A short helix lies beside an exposed beta strand on this ferrous iron transporter FeoA-like domain-containing protein, and together they form the surface covered by a 76-residue minibinder.

Target sequence: MIDHAAIAAPTRAAKTSGPAPIRLSSLRAGAVVRFRGTELDPASCDLLRALGLTRECQLTLCKAGEPCIVQVRSTRIGLSGKVADGILVVPYAHEG

Starting binder: MTYAKAFSDIQENLENGEEPKEVTEDFKEPGWELLKQIKRPKLRVFKFRSKKGAILYAIFRKIDGRWELVDAFFEN

In silico complex, binder last:
């Protein structure tokens, strides 16, 4: 990609911080990601944590859009688009 | 965590064939109110509302003779 070549010098920084988080609402169905954090009120964060959204937990996106449906362990969780927009995830690395 | 205990208590009551009398107490401390409960032989749906107006549905189904939290819906 041209952007890859054009940013050769900045790519050095990715080594120190890991992958940049992305919003859950931007994923396609079938995506497997890890939970990184939230931009939601503390009460919502606490509830999501109890439903299994703990740091670095694996999420599988079952349905994109509204509602956004994710699988966390044995539970499916439907989230409004607003809530999904406030959930940050990172790609699940399968290279290893 | 208070929520995790609340879900576990609901499941325990359902397993025992009991009414989940204490569900509001477990959610009340974090500020949630039970608005509605749907009861069917293999399905229980609980609808909660927070102080700030958020809505939570918790859906339990009886699968192979055991109750499980199978779905949740959270809107803030």
């Amino acid at each position: 990609m041209i952007d890859h070549a054009a940013i050769a010098a900045p790519t050095r920084a990715a080594k120190t911080s890991g992958p940049a988080p992305i919003r859950l609402s931007s994923l396609r169905a079938g995506a497997v990601v890890r939970f990184r954090g939230t931009e939601l009120d503390p009460a919502s964060c606490d509830l999501l944590r109890a439903l299994g959204l703990t740091r670095e937990c694996q999420l599988t996106l079952c349905k994109a859009g509204e509602p956004c449906i994710v699988q966390v362990r044995s539970t499916r969780i439907g989230l409004s688009g607003k809530v999904a927009d406030g959930i940050l995830v990172v790609p699940y690395a399968h290279e290893g | 965590m208070t929520y995790a205990k609340a879900f576990s208590d609901i499941q325990e009551n359902l397993e025992n064939g009991e009414e989940p009398k204490e569900v509001t107490e477990d959610f009340k401390e974090p500020g949630w109110e039970l608005l509605k409960q749907i009861k069917r032989p293999k399905l229980r749906v609980f609808k909660f509302r927070s102080k700030k107006g958020a809505i939570l549905y918790a859906i339990f189904r009886k699968i192979d003779g055991r109750w499980e939290l199978v779905d949740a819906f959270f809107e803030n």

The binder's fourth strand pairs with the target's strand through backbone hydrogen bonds, from target Thr75 to Ser80. Its first helix rests against the target helix that carries Leu47, Ala50 and Leu51. All structures and outcomes here are computed, and none is a lab measurement. Each step swaps one or two binder residues in the parent, meaning the best design so far.

Do Phe7 to Val and Phe74 to Ser leave binding unchanged?

Prediction: No, modelled binding drops sharply. In the parent, Phe7 covers target Leu47, Ala50 and Leu51, while Phe74 nestles among target Ser44, Leu47, Leu48 and Val83. With both rings gone, the binder cannot be placed reliably. Lost hydrophobic contact is the likely cause, though the two swaps cannot be weighed separately.

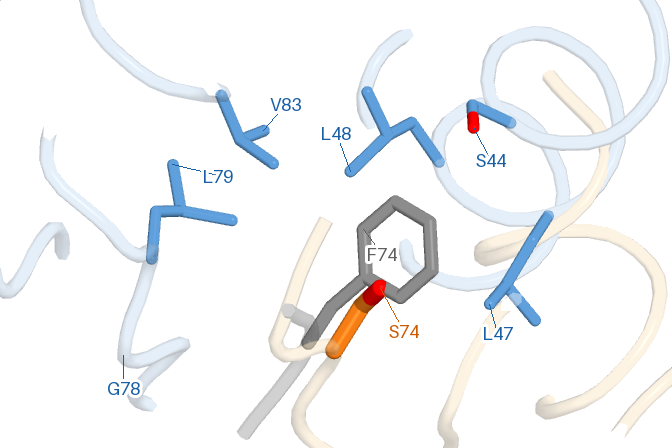
Phe74 to Ser, overlaid on the parent's pose, with the old side chain gray, the new one orange and target residues, including Leu47, Leu48 and Val83, blue. Dashes in these pictures mark polar contacts in a single prediction; the discussion ignores those that don't recur across predictions.

Does the variant with Tyr3 to Asn and Leu69 to Val lose affinity for the target?

Prediction: Yes, a large loss is expected. Tyr3, in the first helix, leans on target Asp46, Leu47 and Ala50, and Leu69, in the fourth strand, makes a backbone hydrogen bond to target Thr75. The variant's position is uncertain. A small, polar Asn probably cannot replace the ring, but Val69 may contribute too.

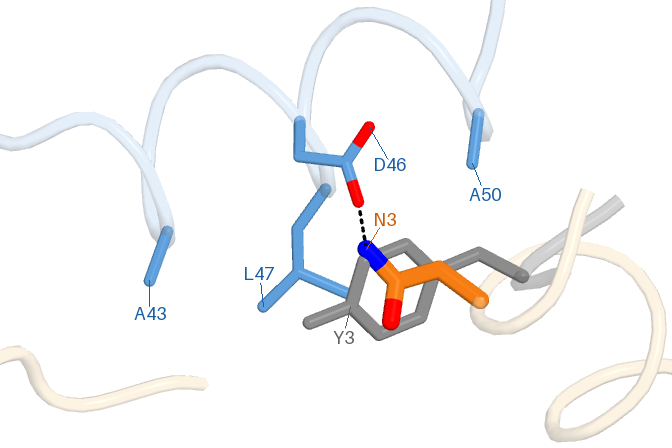
Tyr3 to Asn beside target Ala43, Asp46, Leu47 and Ala50.

Would Ala72 to Leu compromise the binder's hold on the target?

Prediction: Yes, the modelled hold weakens severely. Ala72 sits in the middle of the paired strand, its backbone bonded to target Arg76 and Gly78 and its methyl group against target Leu51. No dependable arrangement emerges with Leu, which suggests that a larger side chain has no room while the strands stay paired.

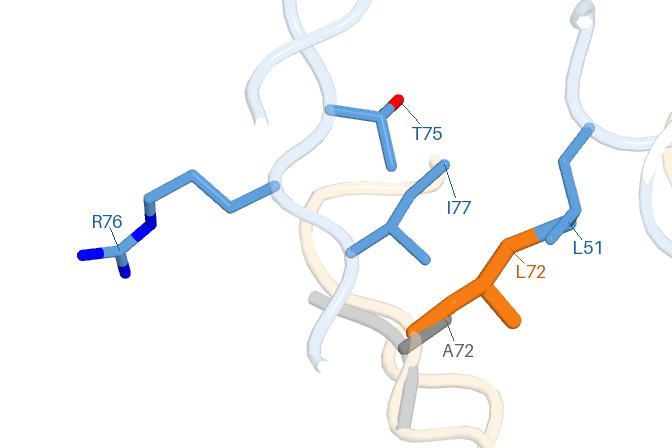
Ala72 to Leu with target Leu51, Thr75, Arg76 and Ile77.

Would the Met1 to Trp variant bind more weakly than the parent, or more strongly?

Prediction: Probably neither, as the two are computed to be roughly equal. Neither side chain keeps up contact with the target from this end of the chain, so the large ring seems to have nothing to work on. The parent keeps Met1.

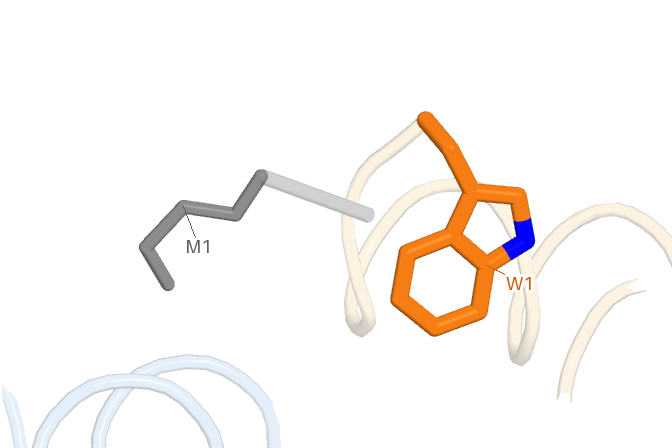
Met1 to Trp, with the parent overlaid on the variant's pose and no target residue near enough to draw.

Should Tyr3 to Leu with Phe7 to Leu count as a gain in binding?

Prediction: No, it is predicted to lose binding. Both aromatic rings that face the target helix around Leu47 and Ala50 are replaced, and the docking becomes uncertain. Leu is still hydrophobic, so size or shape appears to matter for at least one of these positions.

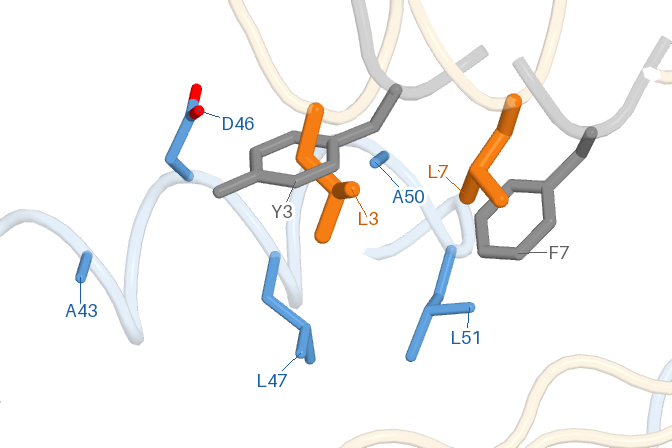
Tyr3 to Leu and Phe7 to Leu near target Asp46, Leu47, Ala50 and Leu51.

Do Leu69 to Phe and Asn76 to Ser make the association less stable?

Prediction: Yes, the computed association is far less stable. These positions bracket the paired strand, with Leu69 at target Thr75 and the terminal Asn76 hydrogen bonding to target Asp41 and Ser44. Ser may be too short to reach those partners, or Phe may fit poorly. Without a trustworthy structure for the complex, both remain possible.

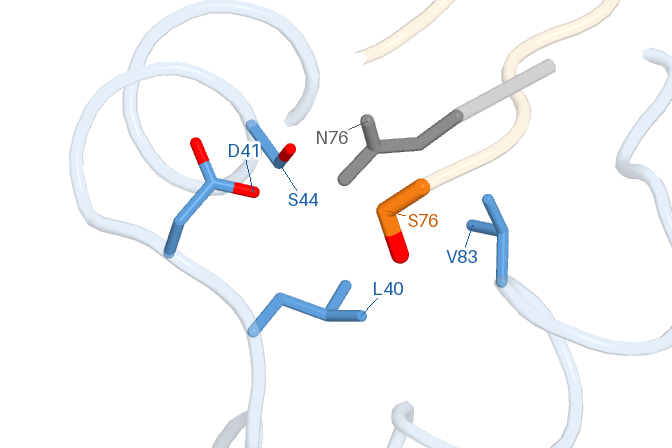
Asn76 to Ser with target Leu40, Asp41, Ser44 and Val83.

Does Glu75 to Asn leave binding unchanged?

Prediction: Yes, predicted binding is about the same. Near the end of the fourth strand, both Glu and Asn rest against target Ser80. That contact apparently needs neither the negative charge nor the extra length, and the parent stays as it is.

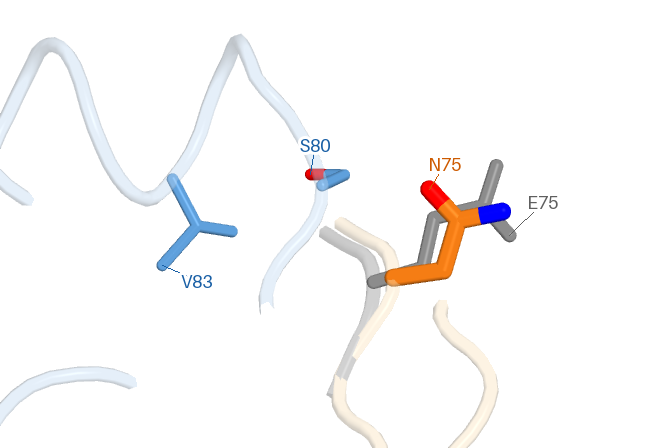
Glu75 to Asn beside target Ser80 and Val83.

Does the variant with Leu69 to Gln and Ala72 to Met lose affinity?

Prediction: Yes, expected affinity falls steeply. The parent meets target Thr75 through Leu69 and target Leu51 through Ala72, whereas the variant finds no clear seat. Crowding at position 72 would agree with the earlier Leu result, although an effect of Gln69 cannot be excluded.

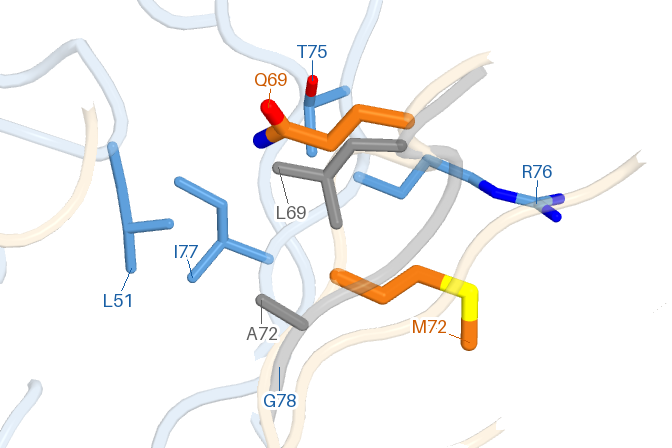
Ala72 to Met and Leu69 to Gln, overlaid on the parent's pose, near target Leu51 and Thr75 through Gly78.

Would Leu56 to Tyr and Val70 to Trp compromise the binder's hold?

Prediction: Yes, the predicted hold is much weaker. Leu56 reaches from the third strand to target Leu47, and Val70 pairs its backbone with target Arg76. Where the variant sits is unresolved. Both swaps add bulk, and either could plausibly keep the two surfaces from closing together.

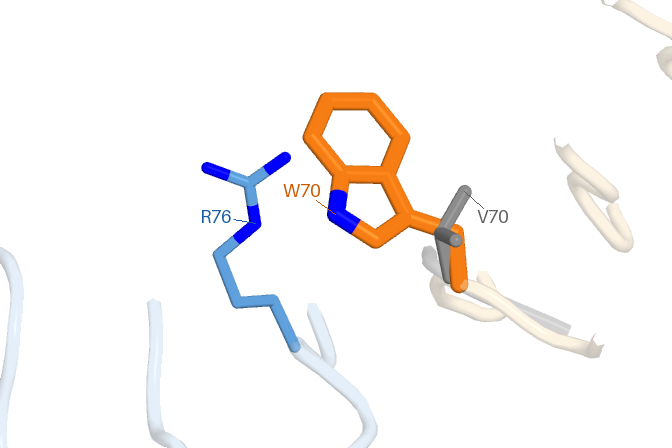
Val70 to Trp, overlaid on the parent's pose, beside target Arg76.

Would the variant with Ala4 to Val and Phe73 to Tyr bind more weakly than the parent, or more strongly?

Prediction: More weakly, most likely. Ala4, in the first helix, only grazes target Ala50, while Phe73 lies over target Gly78. Each swap adds little in size, yet the binding geometry is no longer well defined. The contacts do not reveal which is responsible.

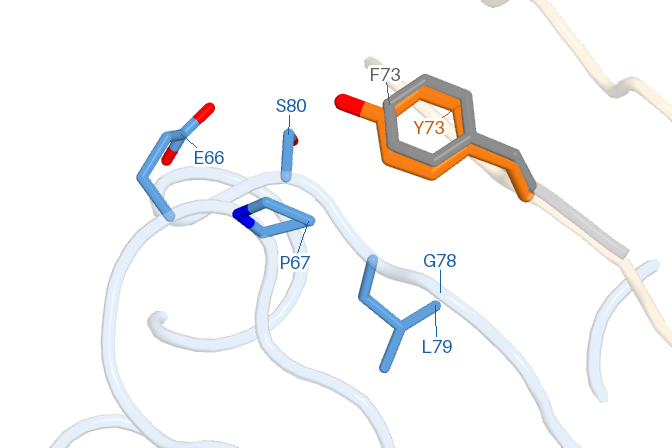
Phe73 to Tyr with target Glu66, Pro67 and Gly78 through Ser80.

Should Glu22 to Gly with Val70 to Thr count as a gain in binding?

Prediction: Yes, a large gain is predicted, and this variant becomes the parent. Position 22 lies in a loop with no lasting target contact before or after. Thr70 keeps the backbone hydrogen bond that Val made to target Arg76, so the contacts at these positions do not explain the gain. Thr does combine a strand-friendly branched shape with a polar hydroxyl, and Gly can relax a loop, but neither swap is tested alone.

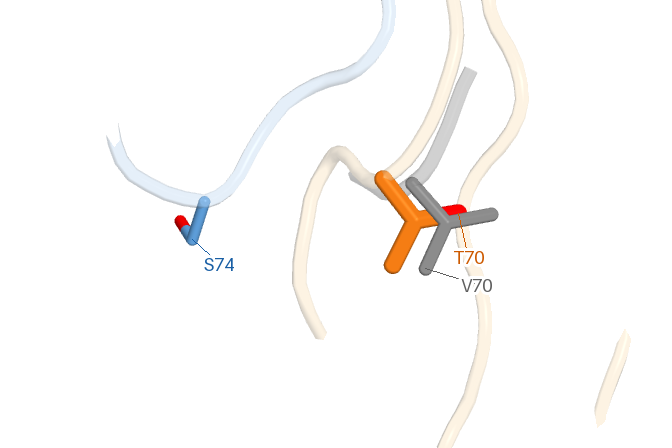
Val70 to Thr beside target Ser74.

Do Phe73 to Leu and Phe74 to Met make the association less stable?

Prediction: Yes, modelled stability falls a long way. In the new parent, Phe73 touches target Pro67 and Gly78, but Leu reaches only Gly78. Met74 keeps the backbone bonds and most of the ring's neighbors, yet loses target Val83. Strand pairing alone seems insufficient, and at least one of these rings probably supplies a fit that its replacement cannot.

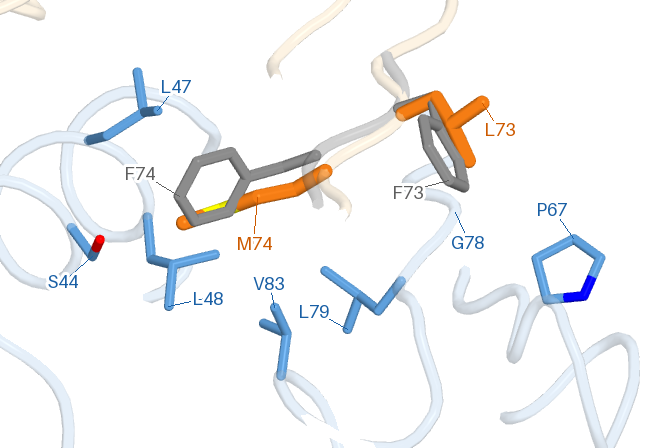
Phe73 to Leu and Phe74 to Met among target residues including Leu47, Pro67, Gly78 and Val83.

Does Ala58 to Leu leave binding unchanged?

Prediction: No, computed binding goes up, and Leu58 is carried forward. This third-strand position makes no consistent contact with the target as either residue. Elsewhere, binder Ala4 loses touch with target Ala50, and binder Phe7 with target Leu47, which does not account for an improvement. One possibility is that Leu fills space within the binder and steadies its fold.

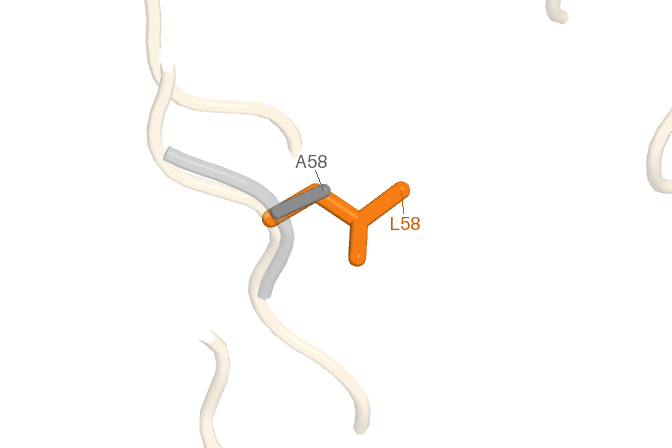
Ala58 to Leu, with no target residue close enough to draw.

Does the Gln11 to Arg variant lose affinity for the target?

Prediction: No, predicted affinity is about the same. Neither Gln nor Arg holds on to the target from this spot in the first helix. Binder Asn76 also loses its hydrogen bond to target Asp41, with no evident net cost. The parent is unchanged.

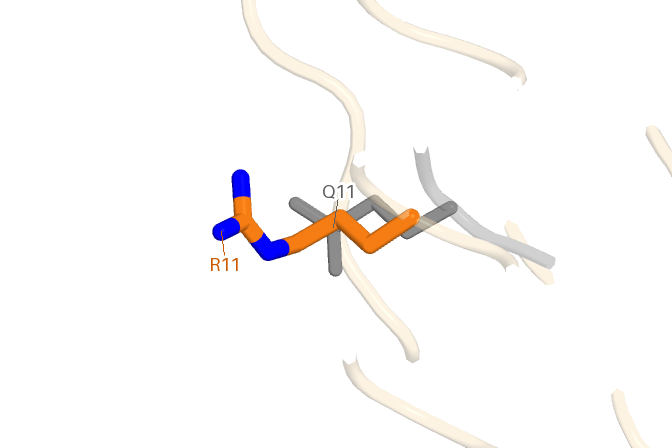
Gln11 to Arg, with no target residue within drawing range.

Would Gln11 to Arg together with Pro30 to Leu compromise the binder's hold?

Prediction: Unlikely; the modelled hold tightens, and both swaps join the parent. Arg11 now hydrogen bonds to the backbone of target Ala50, and binder Phe7 regains target Leu47. Position 30, in the second helix, has no regular target contact either way. Since Arg11 alone is neutral, Leu30 makes the difference here, perhaps by adjusting the fold so that the long Arg side chain can reach a backbone carbonyl. Whether Leu30 would help without Arg11 is untested.

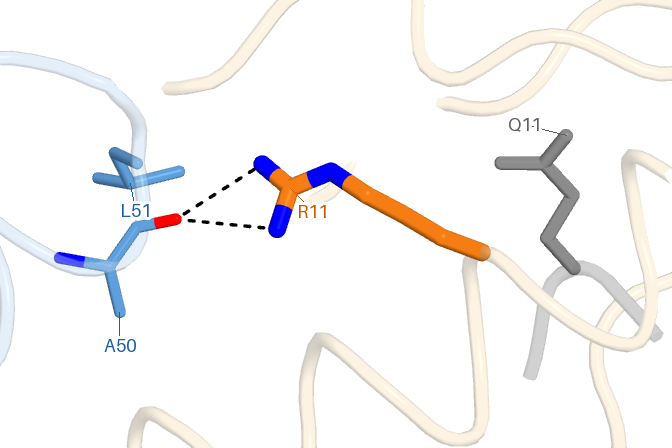
Gln11 to Arg near target Ala50 and Leu51, with the parent overlaid on the variant's pose.

Would the variant with Phe7 to Ile and Phe73 to His bind more weakly than the parent, or more strongly?

Prediction: Probably neither; expected binding is roughly equal, and the parent stays. Ile7 keeps target Ala50 but gives up Leu47 and Leu51, while His73 keeps target Gly78 but gives up Pro67. In this parent, then, neither Phe appears essential. That casts suspicion on Met74 in the earlier Leu73 and Met74 pair, though the parent differs and a flat His ring may substitute better than Leu.

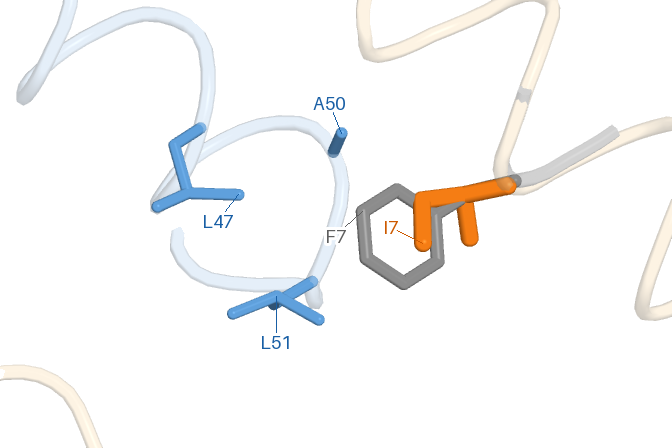
Phe7 to Ile with target Leu47, Ala50 and Leu51.

Should Ala72 to Asn count as a gain in binding?

Prediction: No, a large loss is predicted. Asn still touches target Leu51 and keeps the backbone bonds to target Arg76 and Gly78. In the binder's first helix, Tyr3 picks up target Ala50 while Phe7 loses target Leu47. The likely trouble is a larger, polar group pressed into a tight hydrophobic spot, consistent with the poor showing of the variants carrying Leu or Met here.

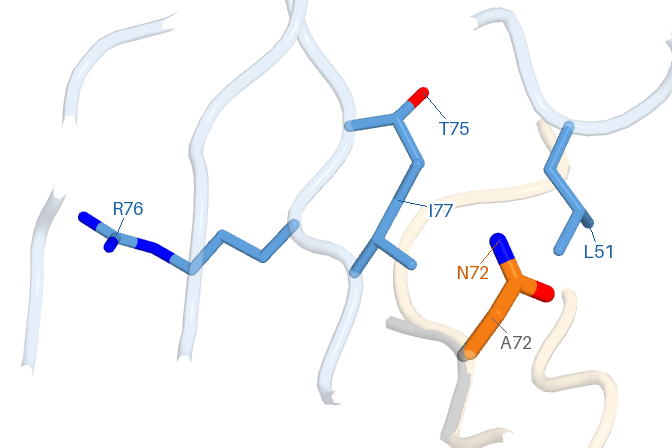
Ala72 to Asn with target Leu51, Thr75, Arg76 and Ile77.

The best design of the series carries Gln11 to Arg, Glu22 to Gly, Pro30 to Leu, Ala58 to Leu and Val70 to Thr. Its predicted binding is far better than that of the starting binder, and its interface is modelled with confidence.

Final binder: MTYAKAFSDIRENLENGEEPKGVTEDFKELGWELLKQIKRPKLRVFKFRSKKGAILYLIFRKIDGRWELTDAFFEN

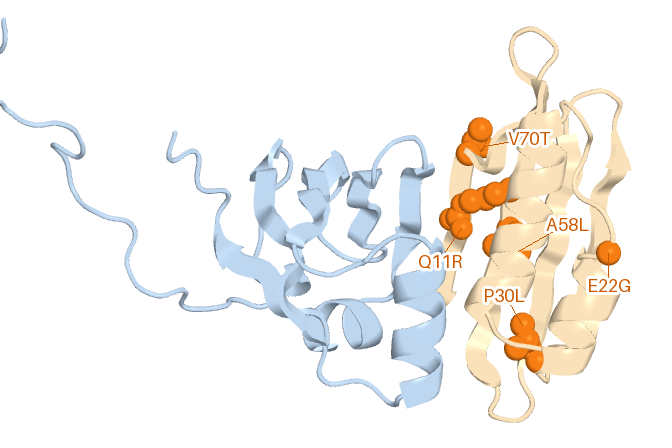
The whole final complex, with the target pale blue, the binder pale orange and the side chains that differ from the start as orange spheres.

The predictions favor a binder that pairs its strand with target Thr75 through Ser80 and covers the hydrophobic face of the neighboring helix. On that binder strand, position 72 is best kept as a small Ala against target Leu51, and position 74 as a Phe reaching target Leu47 and Val83, though the evidence for Phe74 comes from paired swaps. Thr70 is favored in combination with Gly22. Position 73 takes Phe or, in the final background with Ile7, His, and position 75 accepts Glu or Asn. Binder Asp71 forms a salt bridge with target Arg76, and binder Asn76 hydrogen bonds to target Asp41 and Ser44, but neither is tested by itself.

Over the target helix, the favored design keeps hydrophobic cover from Tyr3, Phe7 and Leu56, with some latitude at position 7, and adds a hydrogen bond from Arg11 when Leu30 is present. Leu30 and Leu58 suggest that residues without direct target contacts deserve attention too. The predictions argue against enlarging position 72, replacing both rings at positions 3 and 7, 7 and 74, or 73 and 74 with non-aromatic side chains, and adding bulky aromatics at positions 56 and 70 together.